# Minibinder design against a Yersinia DUF3850 protein

The target is a DUF3850 domain-containing protein from Yersinia.

Target sequence: MRGVPAFHSLKIIPEHFDAVFIGYKKAELRLNDRNFSVGDCLILNEWELNAGYSGRSIVVEVTHVTPCDFAIPNYVMLSFEGIDSIDCYRDGSDEGIPF

Starting binder: SRREKIKKIAKALLAEAKEKLAKYPNAEDIPSLSLYIVAIRIFGGARGKSLNVDDVSDAILERFARYLPAFKEAEGLPESLRELIAQ

Predicted starting complex, target first:
Amino acid sequence: MRGVPAFHSLKIIPEHFDAVFIGYKKAELRLNDRNFSVGDCLILNEWELNAGYSGRSIVVEVTHVTPCDFAIPNYVMLSFEGIDSIDCYRDGSDEGIPF
Amino acid sequence: SRREKIKKIAKALLAEAKEKLAKYPNAEDIPSLSLYIVAIRIFGGARGKSLNVDDVSDAILERFARYLPAFKEAEGLPESLRELIAQ
Repeated sequence: MRGVPAFHSLKIIPEHFDAVFIGYKKAELRLNDRNFSVGDCLILNEWELNAGYSGRSIVVEVTHVTPCDFAIPNYVMLSFEGIDSIDCYRDGSDEGIPF
Repeated sequence: SRREKIKKIAKALLAEAKEKLAKYPNAEDIPSLSLYIVAIRIFGGARGKSLNVDDVSDAILERFARYLPAFKEAEGLPESLRELIAQ
């Protein structure tokens, strides 16, 4: 259905994850292999090569898609803003209590 | 009210998310579970964390409501939840 937002799971390294988490990093450069569109959500899953997923994730909404062919073919700059309650996680991980 | 309807949907979706994410610890690699990660993070939660939807701000509820069409169309959403969203 055109115009319905999509959810995209992406890996992000710990340094960049932290920068997004504190609100300093607001864009990602990605190969446009998923037809990213304004309004889509990116699930940024903290991941590193040897350890894999940490279990931390941040969800952001794409606010702008900039073609970057002038610098790197088939890449886009995905500008985004947070959609989760990021202020609830500003001091790091949170450990839940089952319902 | 519209607010209470949105809360009802959120509670149902988050209950399903808790169950599915507890059952599948590798959810980040399973596309049909992505919607549940999104739902939890919108409300400031994490896997295994409890959430009180009744105490969230109107801004969070309205953000959740903006994504209801995406949840409705998401892979893996149970039909009962899809029907609840459609009401």

All structures and binding outcomes here are computed, and none has been measured experimentally.

Step 1. Binder Lys18, in helix 1, has no steady contact with the target. What does the replacement K18M do? Prediction: The design ranks lower, and no reliable complex emerges. The contacts do not explain why. The starting binder remains the template, the best design so far.

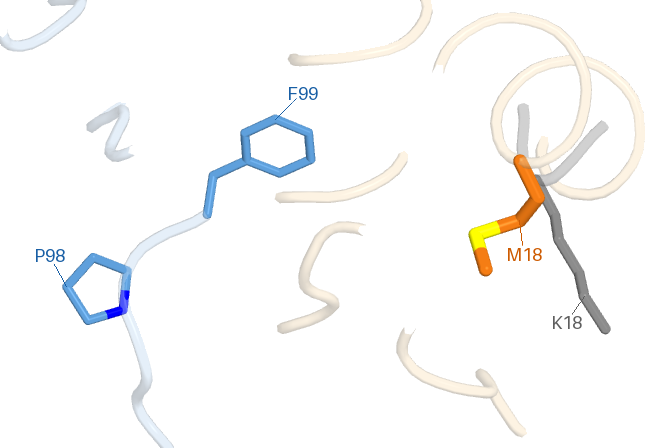
K18M with target Pro98 and Phe99, showing the old side chain in gray, the new one in orange and target residues in blue. Here and below, any dashes link polar atoms that lie close in one sampled model; a bond that most other predictions lack is treated as absent in the text.

Step 2. In binder helix 2, Leu35 rests on target Phe7, Ile37 grazes target Ile43, Ser57 and Val59, and binder Phe43 has no steady partner. How does L35F/I37H/F43H fare? Prediction: Computed binding goes down, with no dependable placement on the target, so the template stays. Added bulk or polarity may disturb the nonpolar packing, but no single replacement can be blamed.

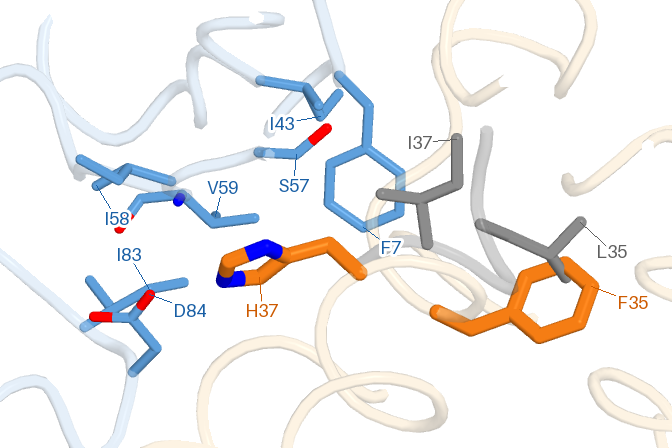
I37H and L35F laid onto the template's pose, with target Phe7, Ile43, Ser57 and Val59.

Step 3. Binder Val38, in helix 2, sits against target Phe7, Ile43 and Val59. What follows from V38E? Prediction: Modelled binding is weaker and the pose becomes uncertain, so valine is kept. Burying a carboxylate among these hydrophobic side chains probably strips it of water without supplying a charged partner.

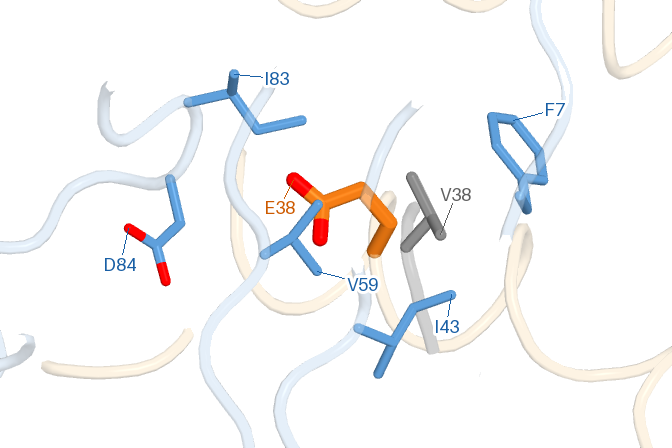
V38E laid onto the template's pose, with target Phe7, Ile43 and Val59.

Step 4. Gly44, in a binder loop, lightly brushes target Ser85 and Tyr89. What is the effect of G44Y? Prediction: The replacement is expected to reduce affinity and is dropped. No clear binding arrangement is found. Tyrosine may be too large here, or the loop may need glycine's backbone freedom.

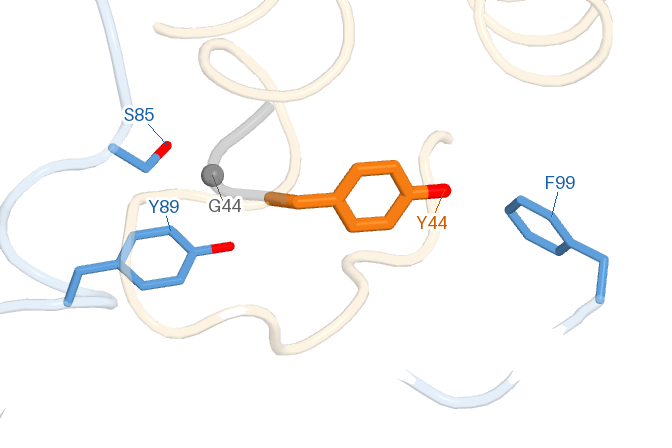
G44Y laid onto the template's pose, with target Ser85, Tyr89 and Phe99.

Step 5. Binder Arg41, in helix 2, hydrogen-bonds to the target's Ser57 backbone and touches its Val59. In binder helix 3, Ala70 meets target Pro5 and Phe7, and Phe71 shares that ring. What about R41I/A70L/F71I? Prediction: The variant ranks lower, lacks a reliable pose and is set aside. Isoleucine cannot supply arginine's hydrogen bond, and packing around target Phe7 may also suffer, though these effects cannot be separated.

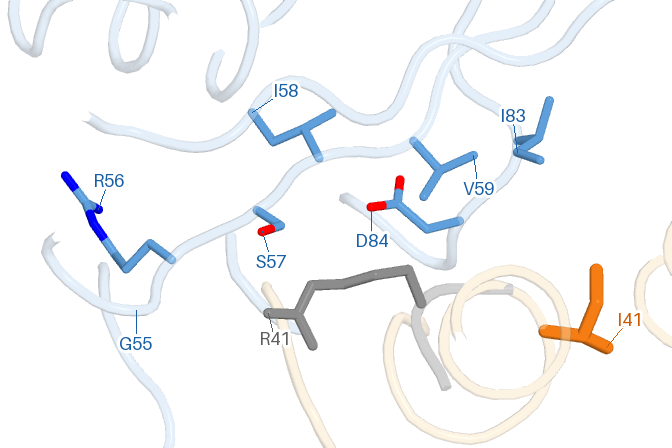
R41I laid onto the template's pose, with target Ser57, Ile58 and Val59.

Step 6. Binder Glu28, in helix 2, lies against target Asn45 and Tyr53. Does E28H make a difference? Prediction: Computed binding is essentially unchanged, and the template stays. Histidine touches the same residues, suggesting that the negative charge is dispensable. As the pose shifts, binder Arg63 pairs with target Glu61 and binder Pro69 reaches target Val4, while binder Tyr67 leaves target Ile83.

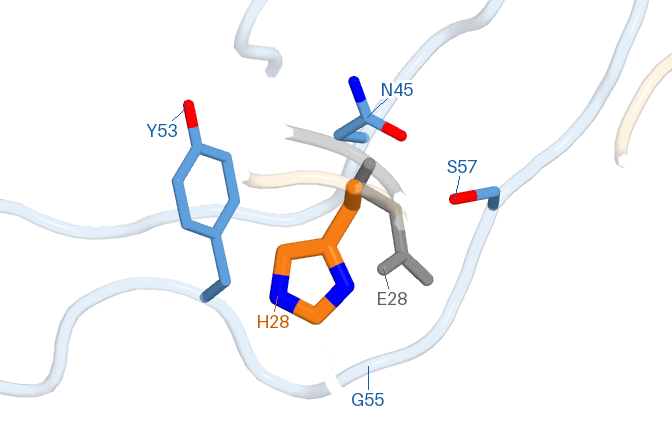
E28H with target Asn45 and Tyr53.

Step 7. Binder Arg41 contacts the target's Ser57 backbone and Val59. What happens with R41Q? Prediction: Modelled binding is much stronger, and this becomes the template. Gln41 hydrogen-bonds to the backbones of both target Ser57 and Val59 and lies against target Ile58 and Val59. Its amide can both donate and accept hydrogen bonds, which probably suits this strand better than arginine's donor-only group.

The pose also moves. Binder Arg63 gains salt bridges to target Glu61 and Glu81, and binder Tyr67 trades target Ile83 for Phe7. Binder Asp29 loses its hydrogen bond to target Tyr53, and binder Glu73 leaves target Val4.

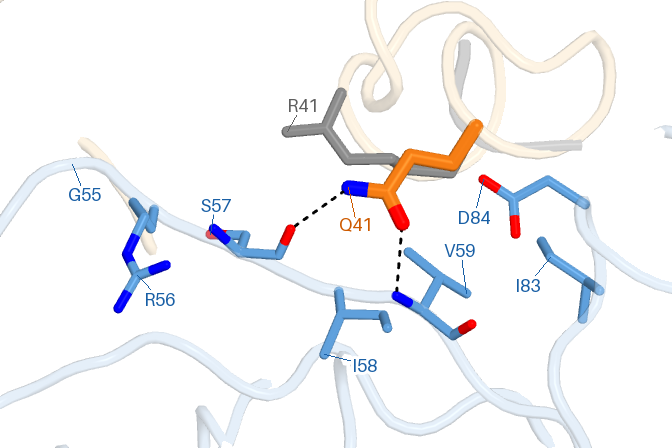
R41Q with target Ser57, Ile58 and Val59.

Step 8. Binder Arg63, in helix 3, pairs with target Glu61 and Glu81, touches target Ile83 and hydrogen-bonds to its backbone. How does R63K compare? Prediction: It ranks higher and is carried forward. Lysine keeps the Ile83 contacts, though neither salt bridge appears in this model. In the shifted pose, binder Tyr67 hydrogen-bonds to the backbone of target Gly39 and regains target Ile83. The slimmer side chain may let helix 3 settle more favorably.

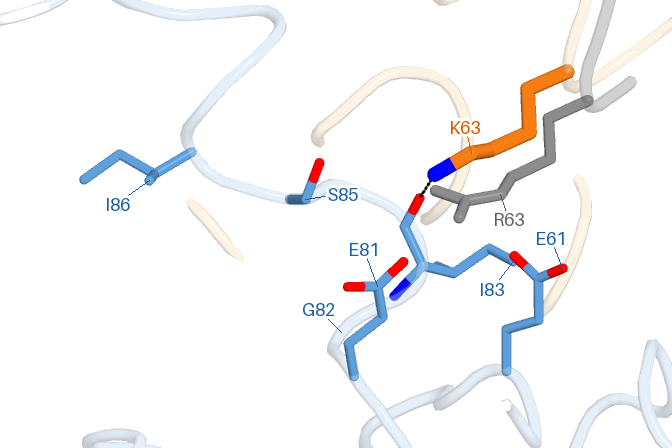
R63K with target Glu61, Glu81 and Ile83.

Step 9. Binder Ile30, in helix 2, makes no consistent target contact. What does I30L bring? Prediction: The ranking is about the same, so the template is retained. Leucine, which branches farther from the backbone, reaches target Asn45, Tyr53 and Gly55. These added contacts alone bring no clear gain.

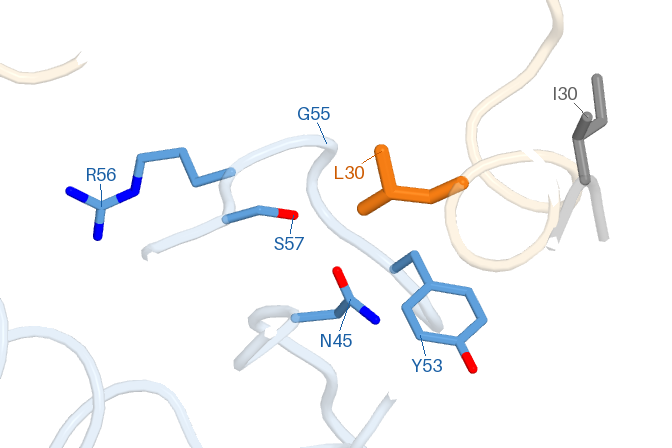
I30L with target Asn45, Tyr53 and Gly55, the old binder laid onto the new pose.

Step 10. Binder Glu16, in helix 1, has no regular partner on the target. Does E16D matter? Prediction: Modelled binding stays about level, and the replacement is not adopted. Aspartate makes no steady contact either, so shortening the side chain while keeping its charge probably changes little at the interface.

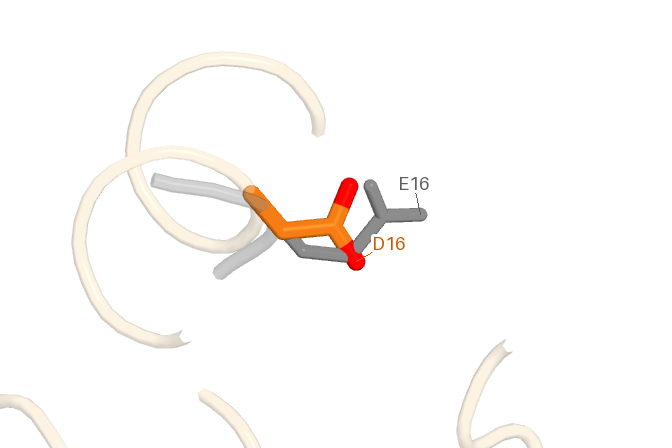
E16D, with no target residue close enough to be drawn.

Step 11. Binder Gln41 hydrogen-bonds to the target backbone at Ser57 and Val59. What comes of Q41L? Prediction: Computed binding drops sharply, leaving no trustworthy pose, and glutamine stays. Leucine is similar in size, but its side chain cannot form hydrogen bonds. This supports the idea that position 41 depends on polar pairing with the strand.

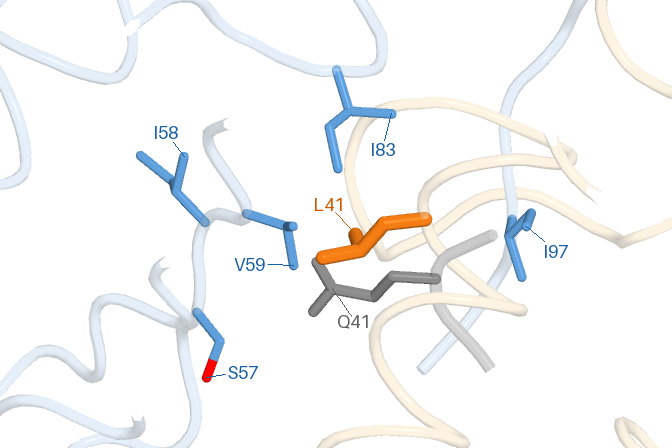
Q41L with target Ser57, Ile58 and Val59.

Step 12. Binder Lys11 and Lys18, in helix 1, and Ile30, in helix 2, all lack steady target contacts. Where does K11R/K18Q/I30L rank? Prediction: The combination is expected to enhance affinity and becomes the template. Leu30 again meets target Asn45, Tyr53 and Gly55, while binder Arg11 and Gln18 find no lasting partner. Since I30L alone was neutral, one or both helix 1 replacements probably contribute, perhaps together with it. The contacts do not show how.

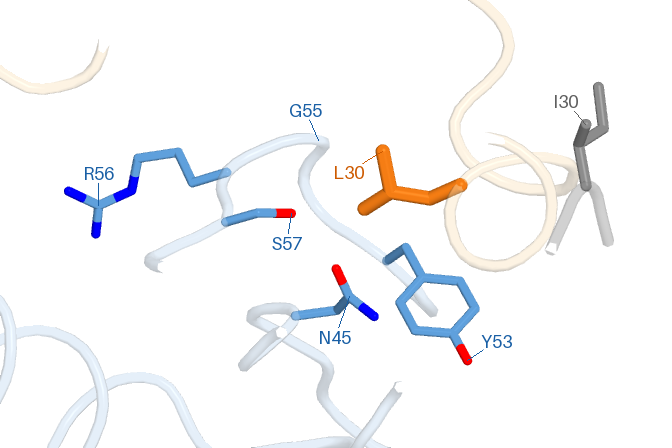
I30L with target Asn45, Tyr53 and Gly55, the old binder laid onto the new pose.

Step 13. Binder Ala27, in helix 2, touches target Tyr53, whereas binder Arg11 and Lys23, in helix 1, have no steady contacts. What does R11K/K23E/A27P do? Prediction: Modelled binding is reduced, and the template stands. Pro27 meets target Asn45 and Tyr53, but the pose shifts and binder Leu30 loses both, along with target Gly55. Binder Glu28 gains a hydrogen bond to target Tyr53, and binder Ile60 reaches target Asp84. The lost leucine packing may outweigh these gains.

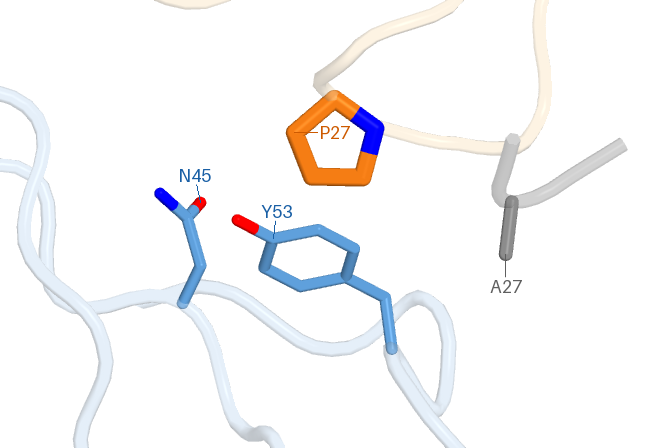
A27P with target Asn45 and Tyr53, the old binder laid onto the new pose.

Step 14. Binder Tyr67, in helix 3, nestles among target Pro5, Phe7, Cys41, Glu61 and Ile83, hydrogen-bonding to the target's Glu61 and Gly39 backbone. Binder Ala70 touches target Pro5 and Phe7, and binder Ala27 touches target Tyr53. How does A27D/Y67H/A70D fare? Prediction: It ranks far lower, cannot be placed reliably and is discarded. Histidine may fall short of tyrosine's partners, and the aspartates bring charge to largely nonpolar surfaces. Their separate shares are unknown.

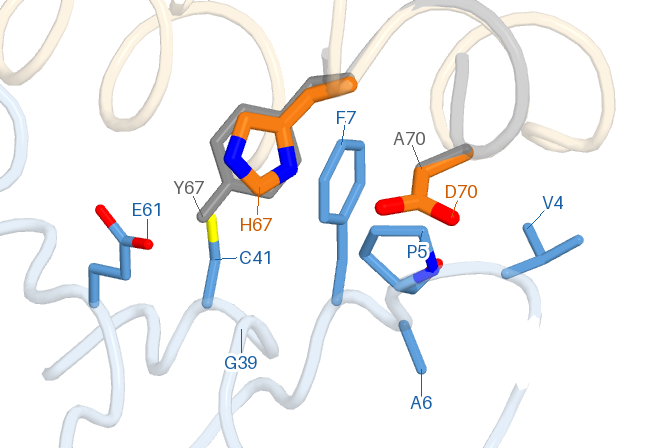
Y67H and A70D laid onto the template's pose, with target Pro5, Phe7, Gly39, Cys41 and Glu61.

Step 15. Binder Gln41 bonds to the target's Ser57 and Val59 backbone, binder Arg66 in helix 3 pairs with target Glu61, and binder Ser80 in helix 4 has no steady contact. What follows from Q41R/R66K/S80D? Prediction: Computed binding is much weaker, so the template is kept. Lys66 preserves the salt bridge, but Arg41 gives up the backbone bonds and lies against target Val59, Asp84 and Phe99. Given step 7, this reversal is the likeliest cause.

In the altered pose, binder Leu21 and Ile40 reach target Phe99, and binder Ser34 hydrogen-bonds to target Ser9. Binder Arg47 loses its bonds to target Phe21 and Asp84, and binder Lys63 loses a salt bridge that it makes with target Glu61 in the current template.

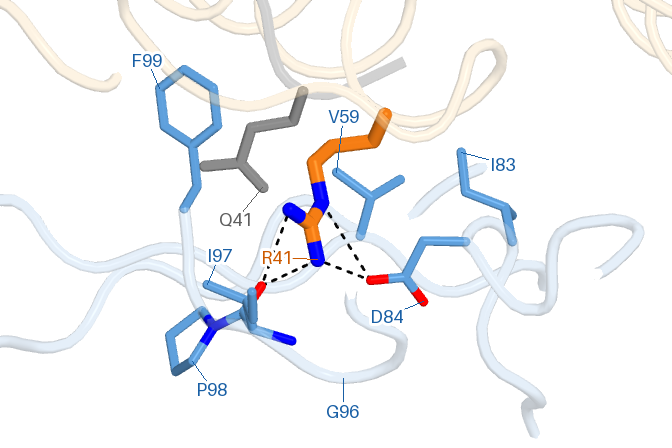
Q41R with target Val59, Asp84 and Phe99.

Step 16. Binder Leu35 touches target Phe7, and binder Val38 touches target Phe7, Ile43 and Val59. Arg47, in a binder loop, rests on target Phe21, hydrogen-bonds to its backbone and pairs with target Asp84. What is the effect of L35A/V38M/R47F? Prediction: Modelled binding is greatly reduced, with no convincing complex, and the template stays. Alanine may leave a gap, methionine may crowd the patch, and phenylalanine cannot make arginine's polar bonds. Any of these could contribute.

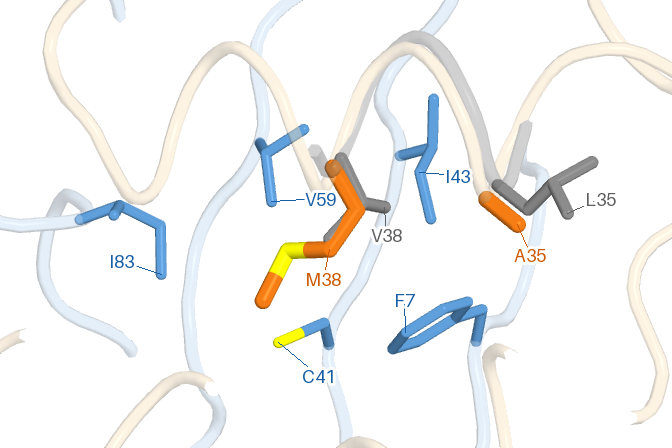
V38M and L35A with target Phe7, Ile43 and Val59.

Step 17. Binder Ala27 rests against target Tyr53. What does A27P do alone? Prediction: Computed binding goes down, and alanine is retained. As in step 13, Pro27 meets target Asn45 and Tyr53, binder Glu28 hydrogen-bonds to that tyrosine, and binder Leu30 loses its contacts. Proline is thus enough to produce this shift, possibly because its rigid ring reshapes the start of helix 2.

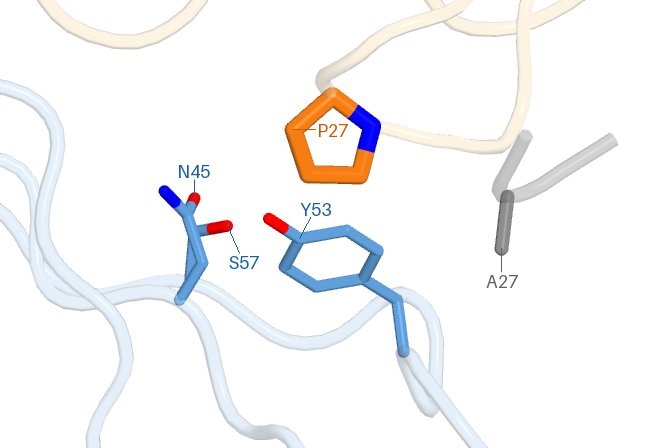
A27P with target Asn45, Tyr53 and Ser57, the old binder laid onto the new pose.

The best design overall is the template from step 12, which carries K11R/K18Q/I30L/R41Q/R63K. It ranks far higher than the start, and its interface is predicted with confidence.

Final binder: SRREKIKKIARALLAEAQEKLAKYPNAEDLPSLSLYIVAIQIFGGARGKSLNVDDVSDAILEKFARYLPAFKEAEGLPESLRELIAQ

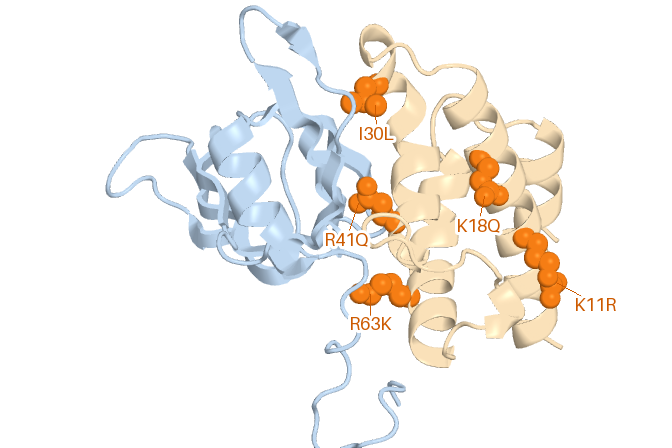
The whole final complex, with the target pale blue, the binder pale orange and side chains that differ from the start as orange spheres.

What does this target want from a binder? The predictions most clearly favor glutamine at binder position 41, where its amide pairs with the target backbone at Ser57 and Val59. They also favor nonpolar packing around target Phe7, Ile43 and Val59, supplied by binder Val38 along with Leu35, Ile37, Ala70 and Phe71. Binder Tyr67 adds an aromatic ring and hydrogen bonds. Of these supporting residues, only Val38 is tested alone.

Around this core, the favored design sets positive side chains against target acids: binder Arg47 at target Asp84, and binder Lys63 and Arg66 at target Glu61, with lysine preferred to arginine at 63. Binder Ala27 and Leu30 cover target Tyr53, although the leucine brings no clear gain by itself.

The predictions disfavor arginine or leucine at binder position 41, glutamate at 38, tyrosine at 44, proline at 27 and, for reasons the contacts leave open, methionine at 18.